# Minibinder design against a Bacillales thioredoxin

The target was a thioredoxin from Bacillales, a member of a family of disulfide-exchange proteins. Its site consisted of a tryptophan-bearing loop and the surrounding loops and helices, a mix of charged and nonpolar surface.

Target sequence: MTNLNEWFDKGLTAEAYKDQMESHKENMVSVYEQFTLPEDETFFEKLKEQKLRAIVITEDWCGDAMMNNPVLLKLAERSGIDVRFILRDSNIELMDQYLTNGKSRAIPIFIFIDQNGKELAKWGPRAKKVQAFVDEARSNLPAKEDPAFKDGQQLMIKQLTAAYTEREDFWNEVYRELKDQLTMVKSAN

Starting 67-residue binder: QSLDDLDDEELAFFARRLRRILKHQFGLDVSDADDEEVLRIFFEKRGESAVEDFFKYFSEDDFLFYF

Structure prediction before any mutation:
Amino acid sequence: MTNLNEWFDKGLTAEAYKDQMESHKENMVSVYEQFTLPEDETFFEKLKEQKLRAIVITEDWCGDAMMNNPVLLKLAERSGIDVRFILRDSNIELMDQYLTNGKSRAIPIFIFIDQNGKELAKWGPRAKKVQAFVDEARSNLPAKEDPAFKDGQQLMIKQLTAAYTEREDFWNEVYRELKDQLTMVKSAN
Amino acid sequence: QSLDDLDDEELAFFARRLRRILKHQFGLDVSDADDEEVLRIFFEKRGESAVEDFFKYFSEDDFLFYF
């Protein structure tokens, strides 16, 4: 499968993706419900005219996907962007075309396409401000060989999950980065 | 970097991911299988080299957000 239209057609709708989630479902819905789009009416109307579509490479166990996907969905709803979800682990052929730093199968990845299936922009897996937060949290872990490592890791996961589900400044930063990517796109249609 | 190096929690996370692959790619429900049996079934479906492909370009973030 080499055409992004075919990948889009294979993808799950947001409702179908939510229905098959086994992890983070309530948290994702909570972020969606709590996130308030900035007042950007001109931007939203311009996007609506372009009739964009988006492919999201994702898995339900991924915390970044749990936070970033609902921000995208809220923007897409307002801007007429049709979104489809592709499960990473079952679609490695697509994932390997969107490696982070040429090395990592990191998710979520948002791929914005026009009606002809041409990629116009991509974003992911993590906003820079969020990456800085994760990097600092990781830097505080004991060495992997330390008996305290596993307890430290569990505490860090709880810290990251709480921040991802509570910090509106993280959600707004994801939105701002999406806006920056989408401000420069030009649909061929 | 190998399956033999995984602790119990990492192995459970890996097996959960394999169960989802078996379900979504092959339509197989292996909910009755334990983690070791899931690995065996996956090897039978994909061959031994599939484990190397699965770990290729592995993201360390995968283990950080398993809940």

All structures and outcomes here were computed, not measured. Each round made substitutions in the running best binder, and these were carried forward only where stated.

## The binder's tail and the surface near target W61

Round 1 made F67D at the binder's C-terminus, where the phenylalanine had rested against target I157. The variant was a better predicted binder and became the running best. D67 had no lasting partner, but binder K23 gained a salt bridge to target E22 and binder Y57 met target D96 and S104, while binder R16 lost a hydrogen bond to target S23. Aspartate may have suited an exposed chain end.

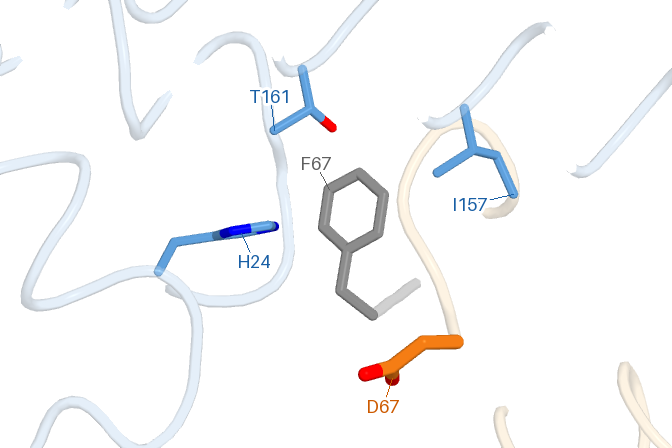
F67D near target H24, I157 and T161, with the old side chain in gray, the new one in orange and target residues in blue. Only one of the repeated predictions is pictured each time, with dashes for its possible hydrogen bonds; some don't hold up in repeat predictions, and the text doesn't count them.

Round 2 tried R17Q in helix 1. The arginine had lain against target W61 and paired with D89, close to the like charge of R88. This design was expected to be a weaker binder. Glutamine kept the tryptophan contact but lost the salt bridge, which probably outweighed any relief of repulsion.

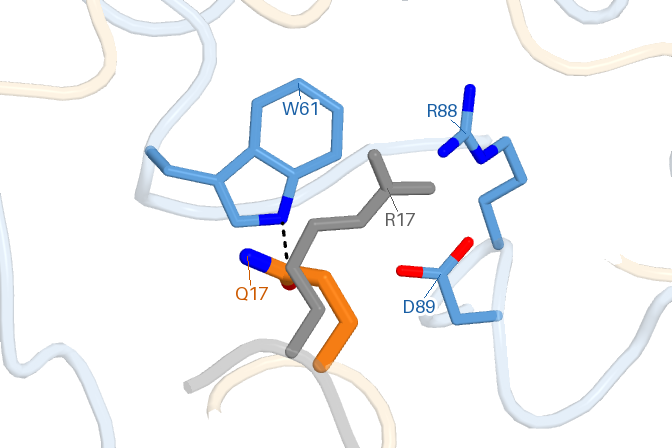
R17Q beside target W61, R88 and D89.

## Helix 3 and the region around target D89 and R105

Round 3 combined F54R, F63D and D67I. F54 had grazed target D89 and R105, and the other two had no consistent contacts. By the model, the variant was far less likely to bind. It could not be placed reliably on the target, and the round did not single out a cause.

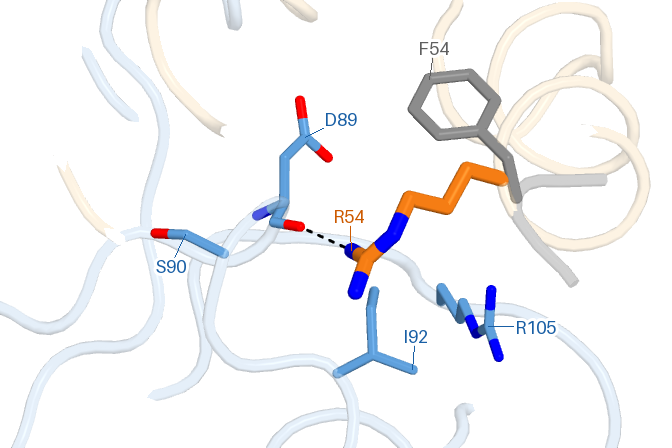
F54R among target D89, S90, I92 and R105.

Round 4 made F63D alone, replacing a ring that had no stable target partner. The result was a far poorer predicted binder, with no dependable pose. The earlier contacts did not explain the loss.

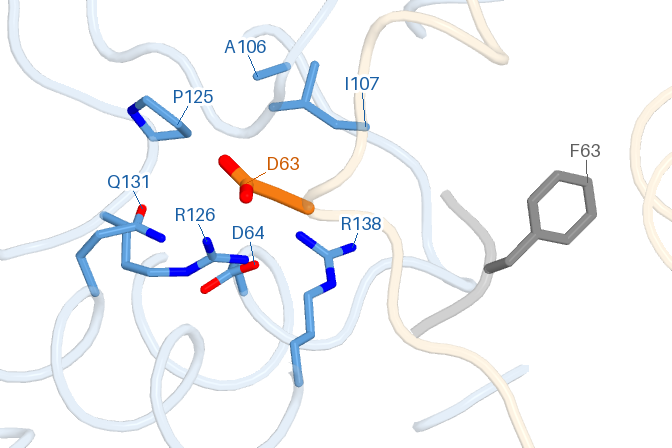
F63D laid onto the earlier design's pose, near target D64, R126 and R138.

Round 5 brought D7M, Q25H and D53N. D7 had paired with target K150, Q25 had brushed target S90, and D53 had made a backbone hydrogen bond to target R105. Weaker binding was expected of this variant. N53 added a hydrogen bond to target R105, but M7 only skimmed target K144, and the links from binder K23 and H24 to target E22 and Q20 disappeared. The lost salt bridges may have cost more than the new bond supplied.

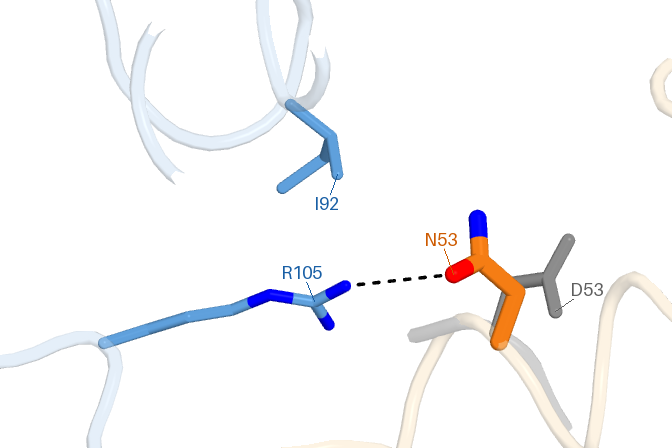
D53N beside target I92 and R105.

Round 6 isolated F54R, at the ring that had lightly touched target D89 and R105. It gave a much poorer predicted binder, whose placement was uncertain. Arginine might have paired with the aspartate, but this position apparently favored a nonpolar ring.

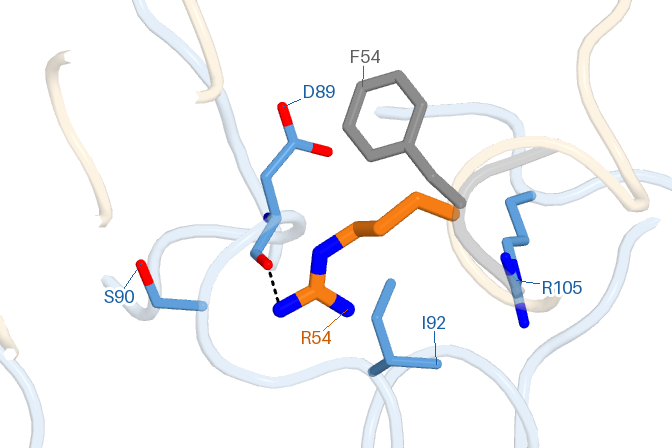
F54R with target D89, S90, I92 and R105.

## The end of helix 3, between target W61 and Q153

Round 7 joined R17Q, D62L and Y66Q. R17 had contacted target W61 and D89, D62 had touched target W61 and paired with R88, and Y66 had hydrogen-bonded to target Q153. The design was expected to be a far stronger binder, and it became the running best with all three substitutions.

The new side chains made only glancing contacts, but the pose shifted. Binder F63 now lay against target R138, Q153 and M156, binder L64 against target W61 and C62, and binder F54 against target D89 and I92. Binder D53 gained a salt bridge to target R105. The benefit probably came from this reseating, although no single substitution could be credited, and R17Q alone had been unfavorable.

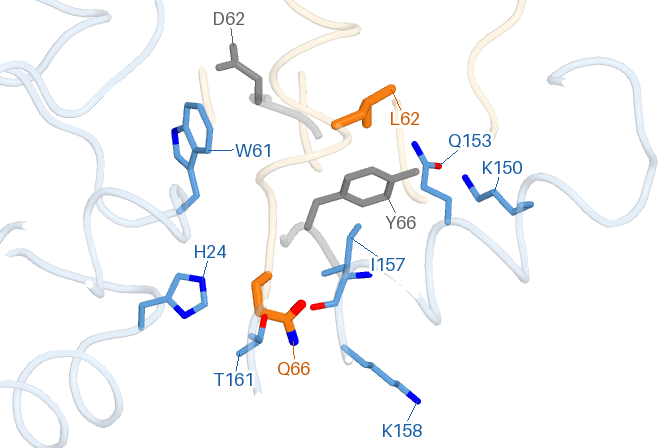
Y66Q and D62L near target H24, W61, Q153 and I157.

Round 8 made Q17R, L62E and Q66F. The old residues had only brushed the target, Q17 at W61, R88 and D89, L62 at Q153 and I157, and Q66 at H24, W61 and I157. Binding became far less likely, by the model. R17 regained its salt bridge to target D89, and F66 settled against target G63, I157, L160 and Y164. However, binder F63 lost target Q153 and M156, suggesting that the new ring's contacts could not replace those of F63.

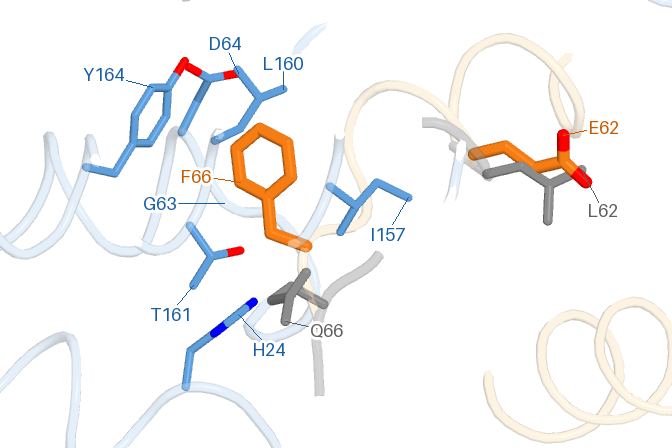
Q66F and L62E near target G63, I157, L160 and Y164.

Round 9 tested F54Q, E60D and F63I. F54 had rested on target D89 and I92, E60 had hydrogen-bonded to target S104, and F63 had sat against target R138, Q153 and M156. This was a far poorer predicted binder, without a trustworthy pose. Losing both rings was a plausible cause, though the shorter acid may have contributed.

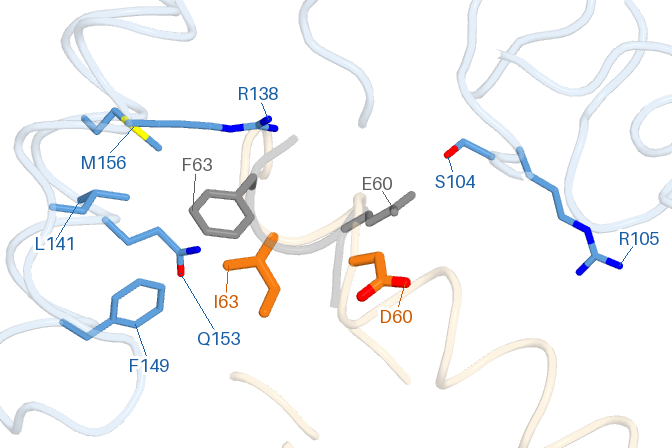
F63I and E60D with target S104, R138, Q153 and M156.

Round 10 introduced F63Q, Q66R and D67N. F63 had occupied the patch around target M156, while Q66 had grazed target H24, W61 and I157, and D67 target S23. The variant was expected to bind far more weakly. No clear pose emerged, possibly because glutamine could not supply the broad nonpolar face of F63.

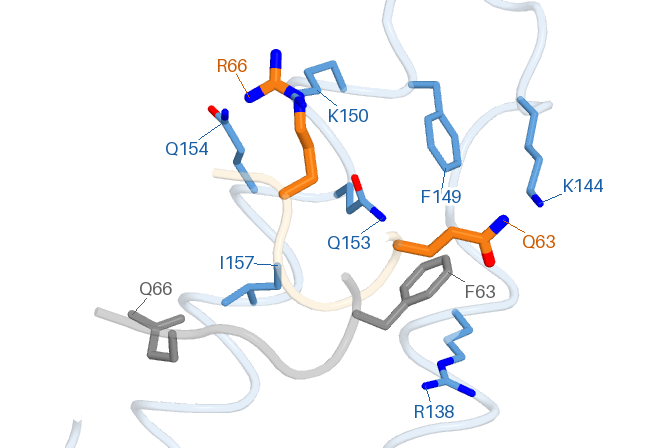
F63Q and Q66R laid onto the earlier design's pose, near target R138, Q153 and I157.

Round 11 restored three starting residues through Q17R, Q66Y and D67F, at positions that had loosely touched target residues including W61, I157 and S23. A much poorer predicted binder resulted. R17 and Y66 both leaned on target W61, and F67 on target I157, but binder L64 lost that tryptophan and binder F63 lost target Q153 and M156. The bulkier tail may have displaced more useful contacts.

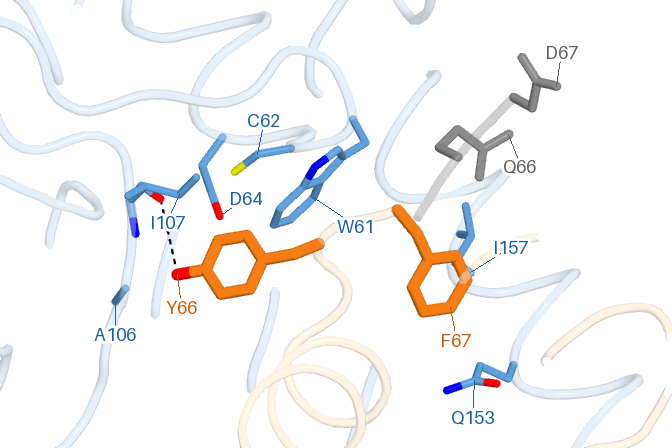
Q66Y and D67F near target W61, C62, A106 and I157, with the old binder laid onto the new pose.

## The target-facing sides of helices 1 and 3

Round 12 made E10W, R20F and D53V. All three old residues had formed salt bridges, E10 with target K150, R20 with target E22 and E59, and D53 with target R105. The model made this variant far less likely to bind and found no reliable placement. Nonpolar replacements probably left those target charges without partners.

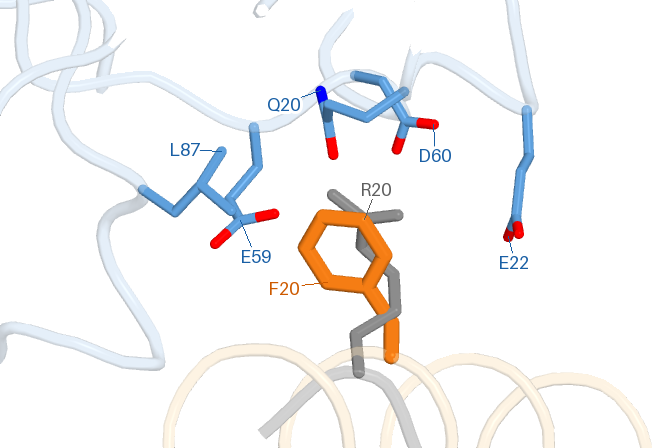
R20F laid onto the earlier design's pose, beside target Q20, E22 and E59.

Round 13 applied F54R to the current running best, in which the ring rested on target D89 and I92. Far weaker binding was again expected. The pose was uncertain, consistent with a charged side chain being a poor match for the isoleucine's nonpolar surface.

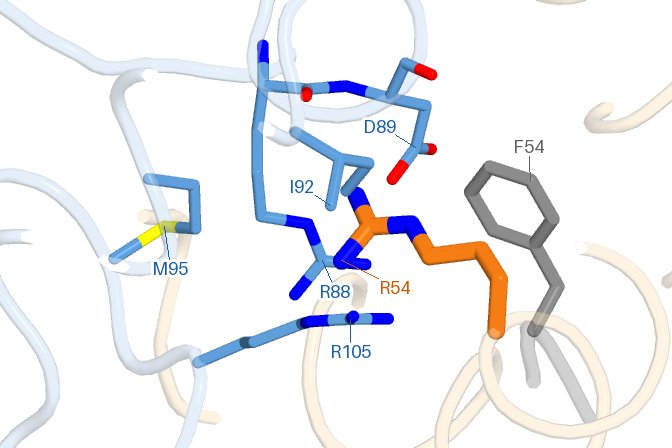
F54R laid onto the earlier design's pose, near target D89, I92 and R105.

Round 14 combined Y57N, L62V and F63R. Y57 had lain along target R105, L62 had skimmed target Q153 and I157, and F63 had met target R138, Q153 and M156. The design was a far poorer predicted binder. N57 and R63 made only faint contacts and V62 no steady ones, while binder Q25 and L64 lost hydrogen bonds to target S90 and G63. Removing the rings likely loosened the fit.

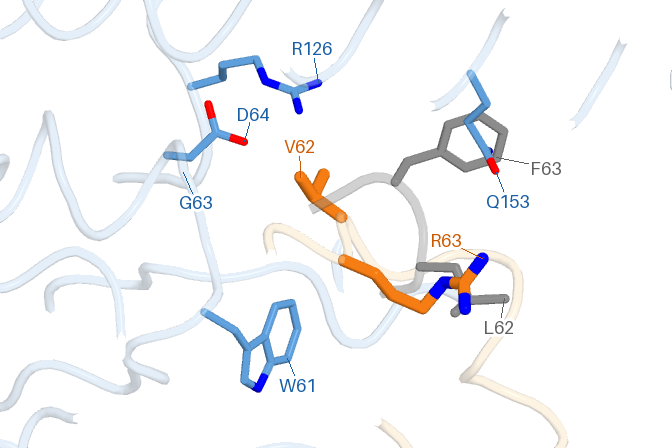
F63R and L62V near target W61, G63 and Q153, with the old binder laid onto the new pose.

Round 15 tried Q17R, Q25N and Q66Y. Q17 and Q66 had both brushed target W61, and Q25 had hydrogen-bonded to the backbone of target S90. By the model, the variant was less likely to bind. N25 kept that bond, R17 paired with target D89, and Y66 stayed in light contact, so the contacts offered no clear explanation.

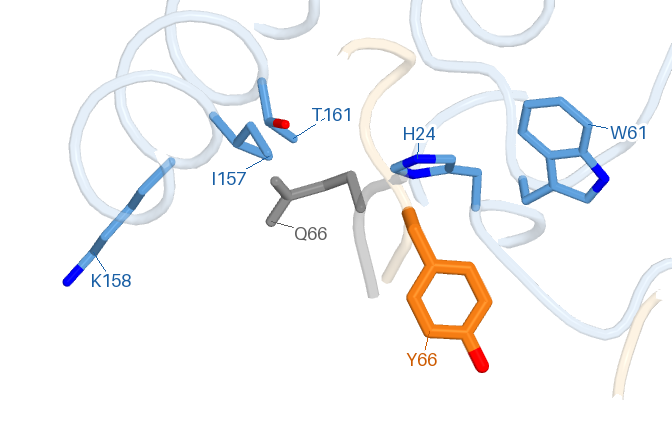
Q66Y near target H24, W61 and I157.

Round 16 made E10R, where the glutamate had formed a salt bridge with target K150. It was expected to be a much weaker binder. R10 lay against that lysine and hydrogen-bonded to target Q153, which binder F63 no longer touched. Although binder E9 took over the salt bridge, the adjacent like charges and the disturbance of F63 probably mattered more.

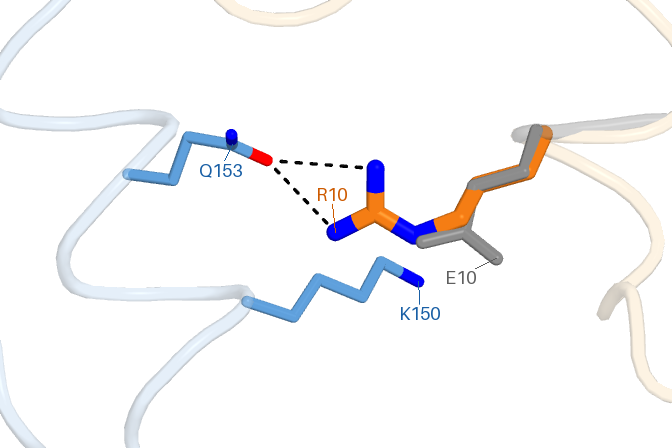
E10R beside target K150 and Q153.

## The whole interface

The best design came from round 7 and carried R17Q, D62L, Y66Q and F67D. It was a far better predicted binder than the start, with a confidently modelled interface.

Final sequence: QSLDDLDDEELAFFARQLRRILKHQFGLDVSDADDEEVLRIFFEKRGESAVEDFFKYFSEDLFLFQD

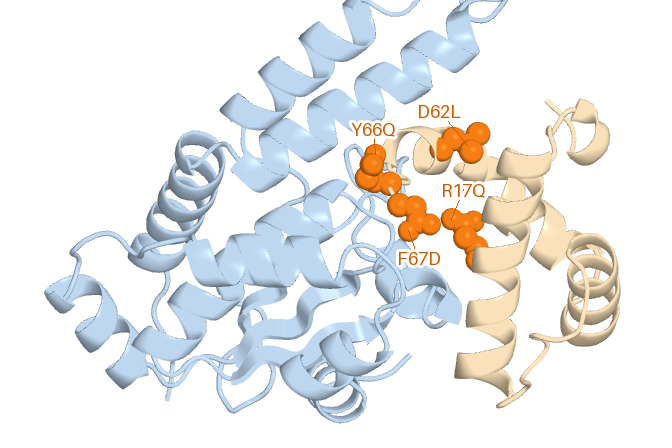
The final complex, with the target in pale blue, the binder in pale orange and the side chains that differ from the start as orange spheres.

The predictions favored phenylalanine at binder position 54, against target D89 and I92, and at 63, against target R138, Q153 and M156. They also favored an acid at position 10, facing target K150. Single substitutions supported each of these choices. With less direct evidence, they favored nonpolar F13 and L64 on target W61, basic R16 and R20 toward the acidic patch of target E22, E59 and D60, and acidic D53 and aromatic Y57 at target R105. Binder Q17, L62 and Q66 were favored as a set, along with aspartate at 67.

The changes to avoid, by the model, were charge at binder position 54 or 63, arginine at 10, and the joint replacement of salt-bridging residues with nonpolar ones. Variants with aromatic residues at 66 or 67 also fared worse, especially when their added contacts came with a loss of those made by binder F63.